# Mutating a minibinder against a hydrogenase maturation factor

The target is a Ni,Fe-hydrogenase maturation factor from Frankiaceae. Its site is a largely hydrophobic surface of helices and loops, edged with acidic residues.

Target sequence: MCDPLPDSPHRTRLTVIGIGNPYRHDDAVGLAVARQLCCTLPAGVDVLEGAGEPTGLFAAWEGADAVWIIDAAHSAAPPGTVHRIPANERTLPADLVGPSTHALGLADTIEISRTLGWLPRHLVIYAICGHTFSAGLGLDPEVAAAARNVAAAIRAETAIYAAREPDDAAREPTISADRRQPR

Starting binder, 64 residues: PPFPMTRSEFLEALRAAEGNEEAMKEVFDEKRRDIREVKEYARSQGFSDEEMRELLQELFGDPQ

A model of the two together, with the target as the first chain:
């Protein structure tokens, strides 16, 4: 199917950010989700990859109305366990922040931004528990399956969000223009 | 400094610290210190949670 043109009357800006290290097995899971979504989402949805550096995160979500971030979690939960965190409302659980340096940068950036009101209006974190983080390529089967499920979830959530009017536009009901300028 | 860095000033400090882990950590540590000081002041003055949130956003936001 050719990419459809955006036909929404509003220009809601959506961003999906896959975070990971492509050379550390399951630490690539956020990148895998982003790659599954690339070119399958409507125009107006940016799909980005990154290492989770603070400057990159701020640049990626600047001006976005809604953001989804996918990253590996280094918790004791079974591989492929998925945590969906509505980060505007909740702090990131401490047991999901592993010894990985990029996970610490993400958590600090999110917490400071939530405190200061700098988060995007809608921010969801998908943390996918990995098993293998050694050097090498490929996801464990349970992690790969979770990546497919998270990609499907994000596809559905972005479609729902893209159908919404921007809050400012929706909260300013205007007397119908057809009464003032009939055709 | 007498006022905490605004959002734009903080982002500029992060860009200047890019690639230097110790400098990046210091930028975040200074921001956390500034936030802590404002929160302690607001609590001492009996601010509600909503009033504290508004104060933080005003002090750390870009001027309008």
């Amino acid at each position: 199917m050719c990419d459809p043109l955006p036909d929404s009357p509003h220009r809601t800006r959506l961003t999906v950010i896959g975070i990971g290290n492509p050379y550390r097995h399951d630490d690539a899971v956020g990148l895998a989700v982003a790659r599954q979504l690339c070119c399958t989402l409507p125009a107006g949805v940016d799909v980005l990859e990154g290492a989770g550096e603070p400057t990159g995160l701020f640049a990626a979500w600047e001006g976005a109305d809604a953001v989804w971030i996918i990253d590996a979690a280094h918790s004791a939960a079974p591989p492929g366990t998925v945590h969906r965190i509505p980060a505007n409302e909740r702090t990131l659980p401490a047991d999901l922040v592993g010894p990985s340096t990029h996970a610490l940068g993400l958590a600090d950036t999110i917490e400071i931004s939530r405190t200061l009101g700098w988060l995007p209006r809608h921010l969801v974190i998908y943390a996918i528990c990995g098993h293998t983080f050694s050097a090498g390529l490929g996801l464990d089967p349970e992690v790969a399956a979770a990546a497919r499920n998270v990609a499907a979830a994000i596809r559905a959530e972005t479609a729902i969000y893209a159908a919404r009017e921007p809050d400012d536009a929706a909260r300013e009901p205007t007397i119908s223009a057809d009464r003032r300028q009939p055709r | 400094p007498p006022f905490p860095m605004t959002r734009s000033e903080f982002l500029e400090a992060l860009r200047a610290a890019e690639g230097n882990e110790e400098a990046m950590k210091e930028v975040f540590d200074e921001k956390r210190r500034d936030i802590r000081e404002v929160k302690e002041y607001a609590r001492s003055q009996g601010f509600s949670d909503e009033e504290m949130r508004e104060l933080l956003q005003e002090l750390f936001g870009d001027p309008q």

All structures and effects on binding described here are computed, not measured in a laboratory. Each mutant is made from the best design so far, the incumbent, and compared with it. Target residues are labelled as such; all others belong to the binder.

## Mutant 1: F28→N, I35→G, L56→W

In helix 2, F28 rests against target P54, D108, T109 and I112, and I35 against target I112, T115 and L116. L56, in helix 3, also meets target L116. How does this mutant compare with the incumbent?

Result: It is predicted to underperform badly. No reliable binding pose emerges. Asparagine and glycine probably remove needed hydrophobic surface, and glycine may also loosen the helix.

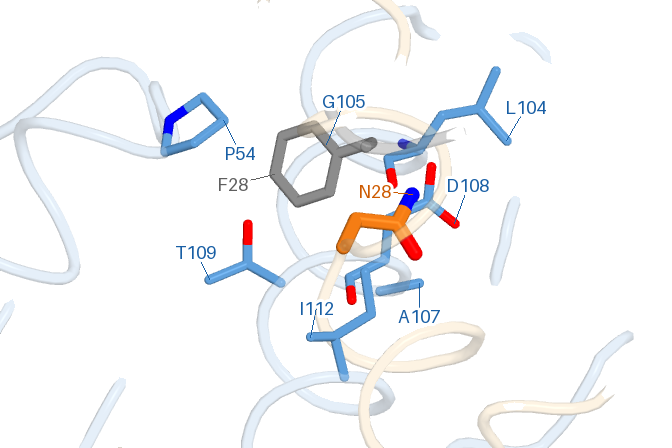
F28→N near target P54, D108, T109 and I112, with the old side chain gray, the new one orange and target residues blue. These views use one predicted model apiece and draw its polar contacts as dashes; a bond that most other predictions lack is treated as absent in the text.

## Mutant 2: F10→D, L56→P, F60→K

F10, in helix 1, touches target F58 and W118, while L56 and F60, in helix 3, share target L116. Does binding drop?

Result: Yes, predicted binding drops steeply. The binder cannot be placed with confidence. Charges likely suit this greasy patch poorly, and proline may break helix 3.

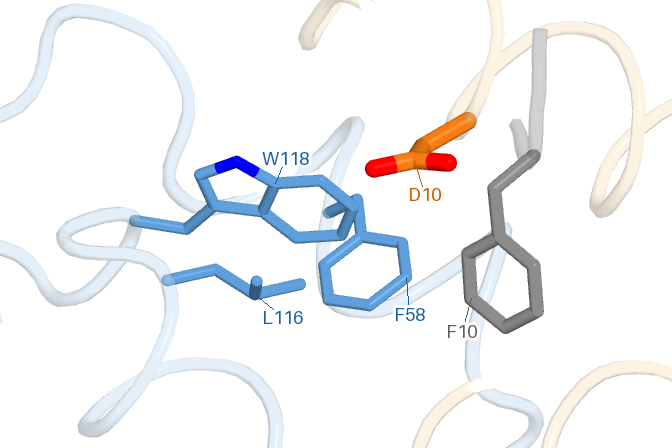
F10→D with target F58, L116 and W118.

## Mutant 3: R7→F, F10→M, F28→W

R7, in helix 1, forms a salt bridge with target E62 and leans on target W118. F10 meets the target's aromatic pair, F58 and W118, and F28 spans target P54 and I112. Do these mutations damage the interface?

Result: Yes, binding is expected to suffer greatly. The pose is uncertain. All the replacements are hydrophobic, suggesting that greasiness alone is insufficient.

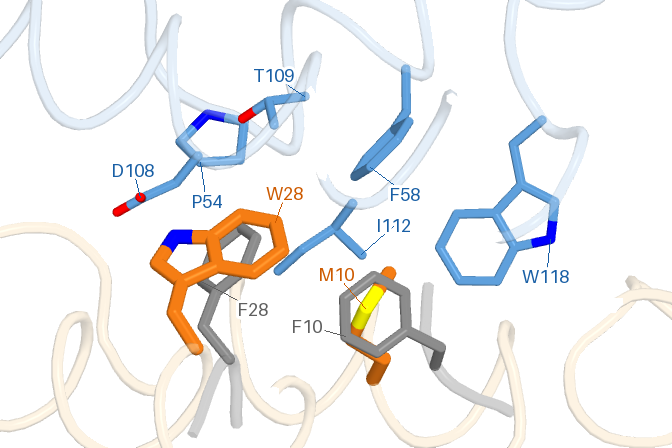
F28→W and F10→M with target P54, F58, I112 and W118.

## Mutant 4: L14→F, E18→L, L56→K

L14, in helix 1, contacts target F58, loop residue E18 grazes target T55, and L56 meets target L116. How does this mutant fare against the incumbent?

Result: It is predicted to fall far behind. Without a dependable pose, the cause is a guess: phenylalanine may crowd the interface, or lysine may sit poorly against target L116.

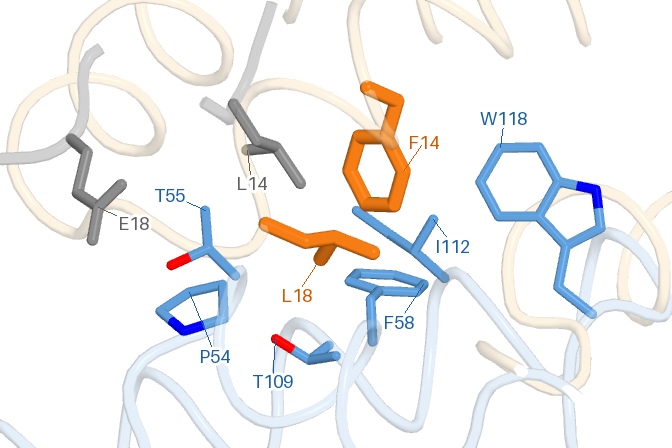
E18→L and L14→F on the earlier pose, near target P54, T55 and F58.

## Mutant 5: F3→K, R32→Y, Q57→P

Loop residue F3 has no lasting target contact. R32, in helix 2, pairs with target D108 and touches target I112, while Q57, in helix 3, lies against target G117. Does binding fall?

Result: Yes, computed binding falls sharply. No trustworthy pose remains. Tyrosine cannot form the salt bridge and proline can distort a helix, so either could be responsible.

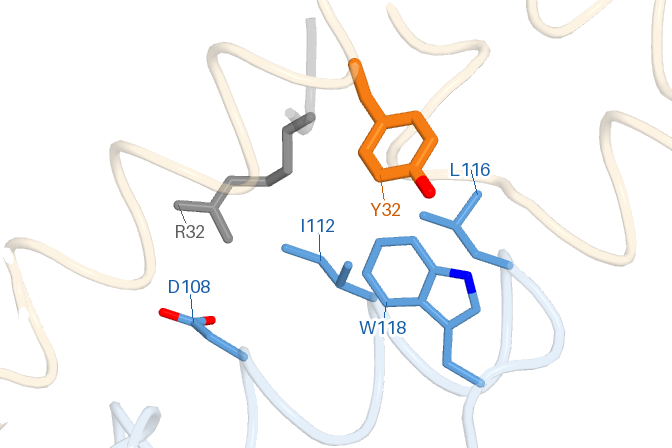
R32→Y on the earlier pose, near target D108 and I112.

## Mutant 6: Q45→R, R53→H

Neither Q45, in helix 2, nor R53, in helix 3, touches the target consistently. Does this pair harm the interface?

Result: No, binding is predicted to benefit, and both mutations are carried forward. H53 brushes target R114, T115 and G117, while R45 makes no stable contact. Histidine may ease repulsion from target R114, but such light contacts explain little.

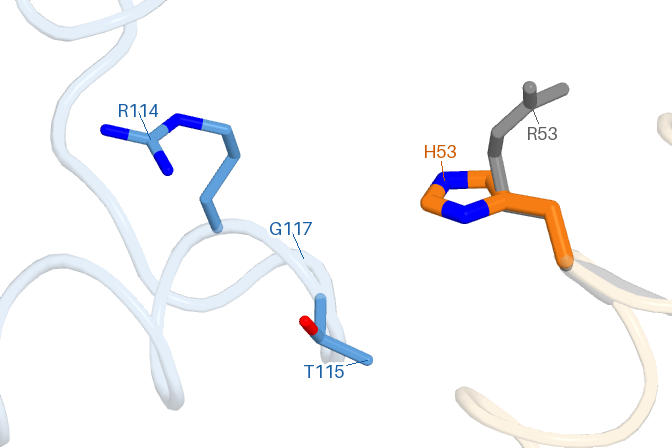
R53→H on the new pose, with target R114, T115 and G117.

## Mutant 7: L11→V, E18→M

L11, in helix 1, touches target F58. In the incumbent, E18 rests on and hydrogen-bonds to target T55, close to the like-charged target E53. How does this mutant measure up?

Result: It is predicted to underperform the incumbent. V11 still reaches target F58, M18 only grazes target T55, and K31 gains contact with target L116. A smaller side chain at 11 or looser packing at 18 may account for the decline.

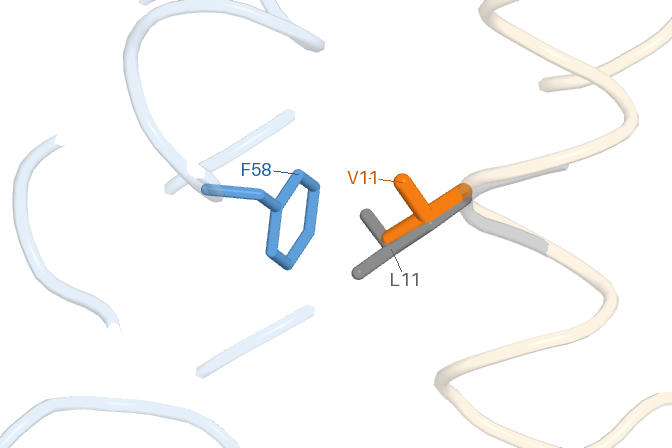
L11→V on the new pose, beside target F58.

## Mutant 8: I35→M, F47→N, F60→A

I35 contacts target T115 and L116, F60 also meets target L116, and loop residue F47 has no regular target partner. Does binding weaken?

Result: Yes, modelled binding weakens greatly. Yet M35 adds target I112, A60 retains target L116, and Q57 now reaches that leucine too. The contacts do not explain the loss; removing the aromatic rings may undermine the binder's own packing.

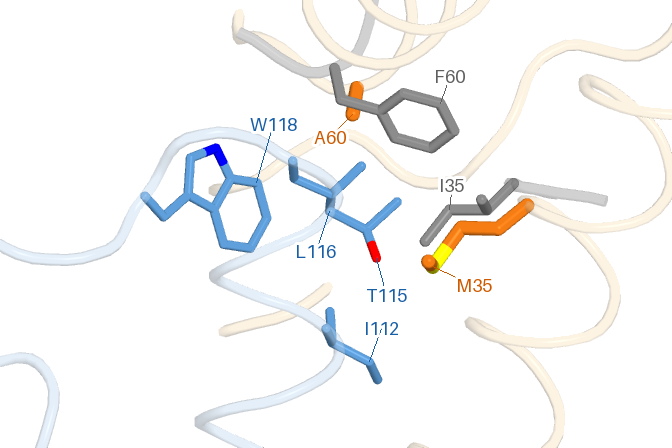
I35→M and F60→A with target I112, T115, L116 and W118.

## Mutant 9: F10→L, L11→F, F60→V

F10 nestles among target F58, I112 and W118. L11 touches target F58, and F60 touches target L116. Do these swaps hurt the interface?

Result: Yes, predicted binding suffers severely. The binder finds no convincing placement. Every position stays hydrophobic, so side-chain size and shape probably matter.

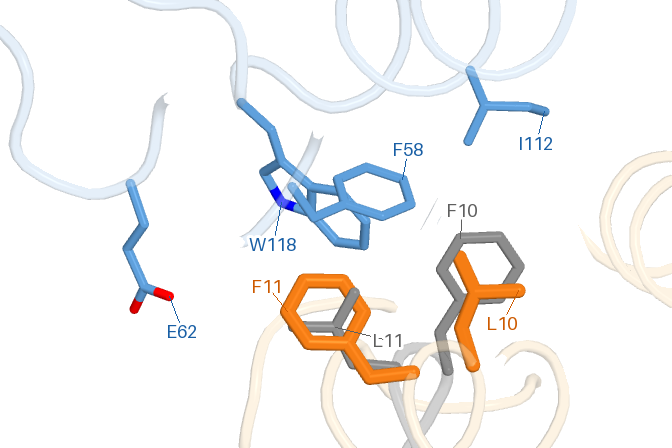
F10→L and L11→F with target F58, E62, I112 and W118.

## Mutant 10: E18→S, L56→S

E18 hydrogen-bonds to target T55 near target E53, and L56 lies against target L116. Where does this mutant stand relative to the incumbent?

Result: It is predicted to perform far worse. S18 hydrogen-bonds to target E53, S56 loses its hold on the target, and the binder shifts. The new bond apparently cannot offset the lost hydrophobic packing.

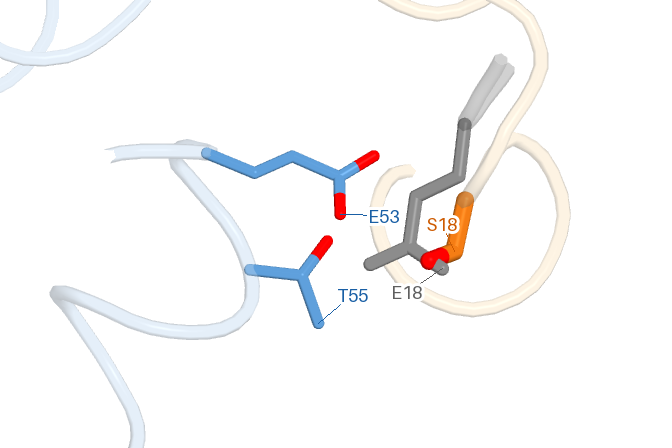
E18→S with target E53 and T55.

## Mutant 11: R7→Q, F47→R

R7 bridges to target E62 and leans on target W118; F47 has no persistent target contact. Does binding decline?

Result: Yes, computed binding declines. Q7 keeps target W118 but lacks the salt bridge, and L14 gains target P54. The cost could come from losing positive charge at 7 or from disturbing the binder's fold at 47.

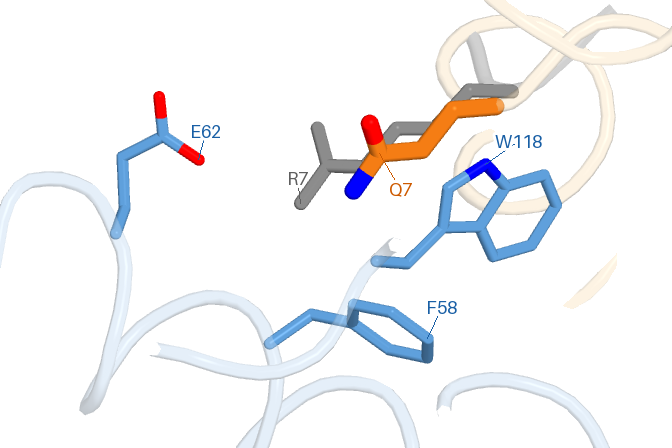
R7→Q with target F58, E62 and W118.

## Mutant 12: R7→F, L11→F, E54→D

R7 engages target E62 and W118, L11 meets target F58, and E54, in helix 3, has no stable target partner. Is the interface damaged?

Result: Yes, binding is expected to suffer heavily. No clear pose emerges. The added rings may crowd the target's aromatic pair, though neither is tested alone.

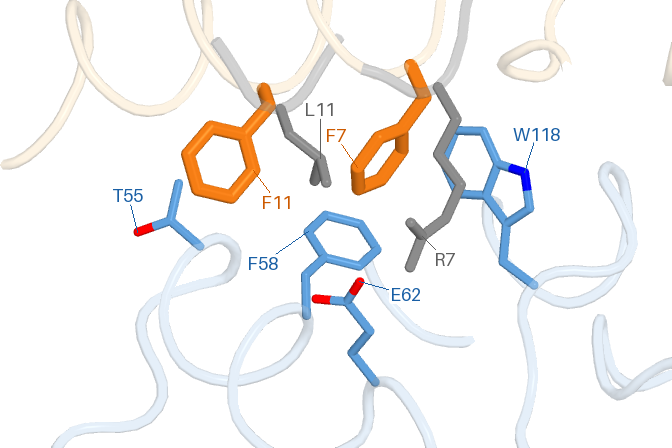
R7→F and L11→F with target T55, F58, E62 and W118.

## Mutant 13: E18→Y, I35→S, E51→Y

E18 contacts target T55, I35 contacts target T115 and L116, and E51, in helix 3, makes no lasting contact. How does this mutant compare with the incumbent?

Result: It is predicted to trail by a wide margin. Its placement is unreliable. Small, polar serine plausibly leaves target L116 less covered, although either tyrosine could contribute.

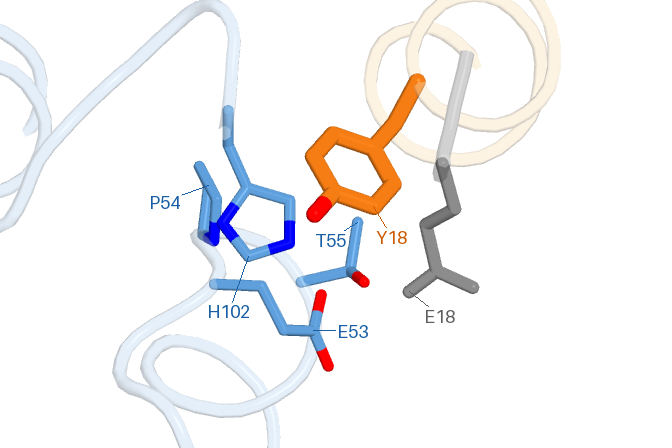
E18→Y with target E53, P54, T55 and H102.

## Mutant 14: F3→K, R7→K, K31→L

F3 has no regular target partner, R7 engages target E62 and W118, and K31, in helix 2, touches target I112. Does binding drop?

Result: No, predicted binding climbs, and this mutant becomes the incumbent. L31 settles against target L116 and W118, K7 keeps target W118 without the salt bridge, and K3 stays unengaged. Elsewhere, L14 gains target T55, F28 trades target D108 for target L104, I35 loses target T115, and E18 loses its hydrogen bond. Leucine probably suits the hydrophobic patch better than lysine, but its effect is not isolated.

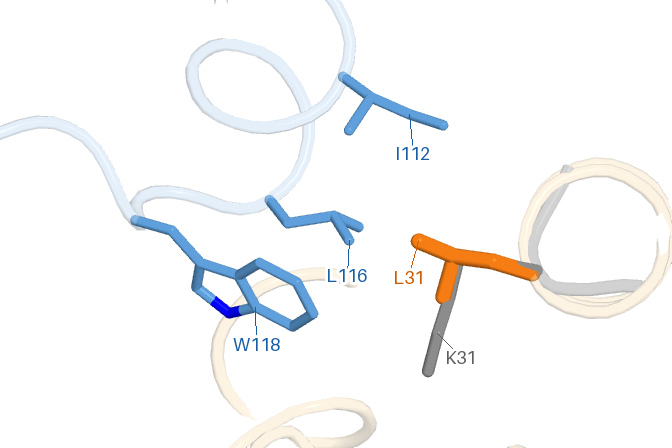
K31→L on the new pose, with target I112, L116 and W118.

## Mutant 15: T6→V, A13→K, R15→A

Loop residue T6 and helix 1 residue A13 lack consistent target contacts, while R15, also in helix 1, grazes target T55. Do these mutations harm the interface?

Result: No, binding is predicted to benefit, and all three are kept. A15 still grazes target T55, and V6 and K13 gain no lasting contacts, so the interface offers no clear explanation.

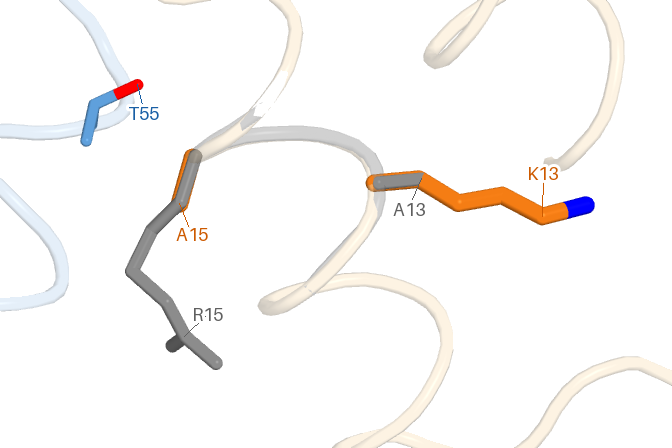
R15→A and A13→K with target T55.

## The final design

Mutant 15 is the best overall and is predicted to bind far better than the start. It carries F3→K, T6→V, R7→K, A13→K, R15→A, K31→L, Q45→R and R53→H, and its interface is modelled with confidence.

Final sequence: PPKPMVKSEFLEKLAAAEGNEEAMKEVFDELRRDIREVKEYARSRGFSDEEMHELLQELFGDPQ

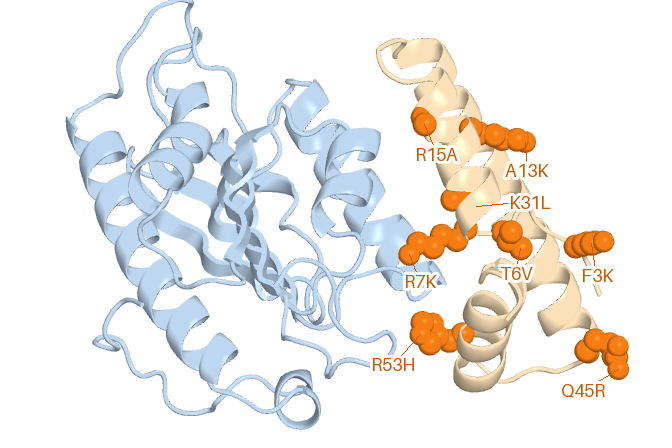
The final complex, with the target pale blue, the binder pale orange and mutated side chains as orange spheres.

## What this target wants

The predictions favor closely fitted hydrophobic side chains: F10, L11 and L14 around target F58, F28 across target P54 and I112, and L31, I35, L56 and F60 around target L116. At the rim, the favored designs keep R32 paired with target D108, Q57 against target G117, and E18 beside target T55. They also keep arginine or lysine at 7 against target W118, although the salt bridge to target E62 appears dispensable.

The predictions disfavor combinations that shrink the hydrophobic residues or make them polar, put proline in helix 3, replace F47 with a polar residue, or introduce new aromatic side chains at the interface. Because the mutations always come in groups, each single-position preference remains an inference.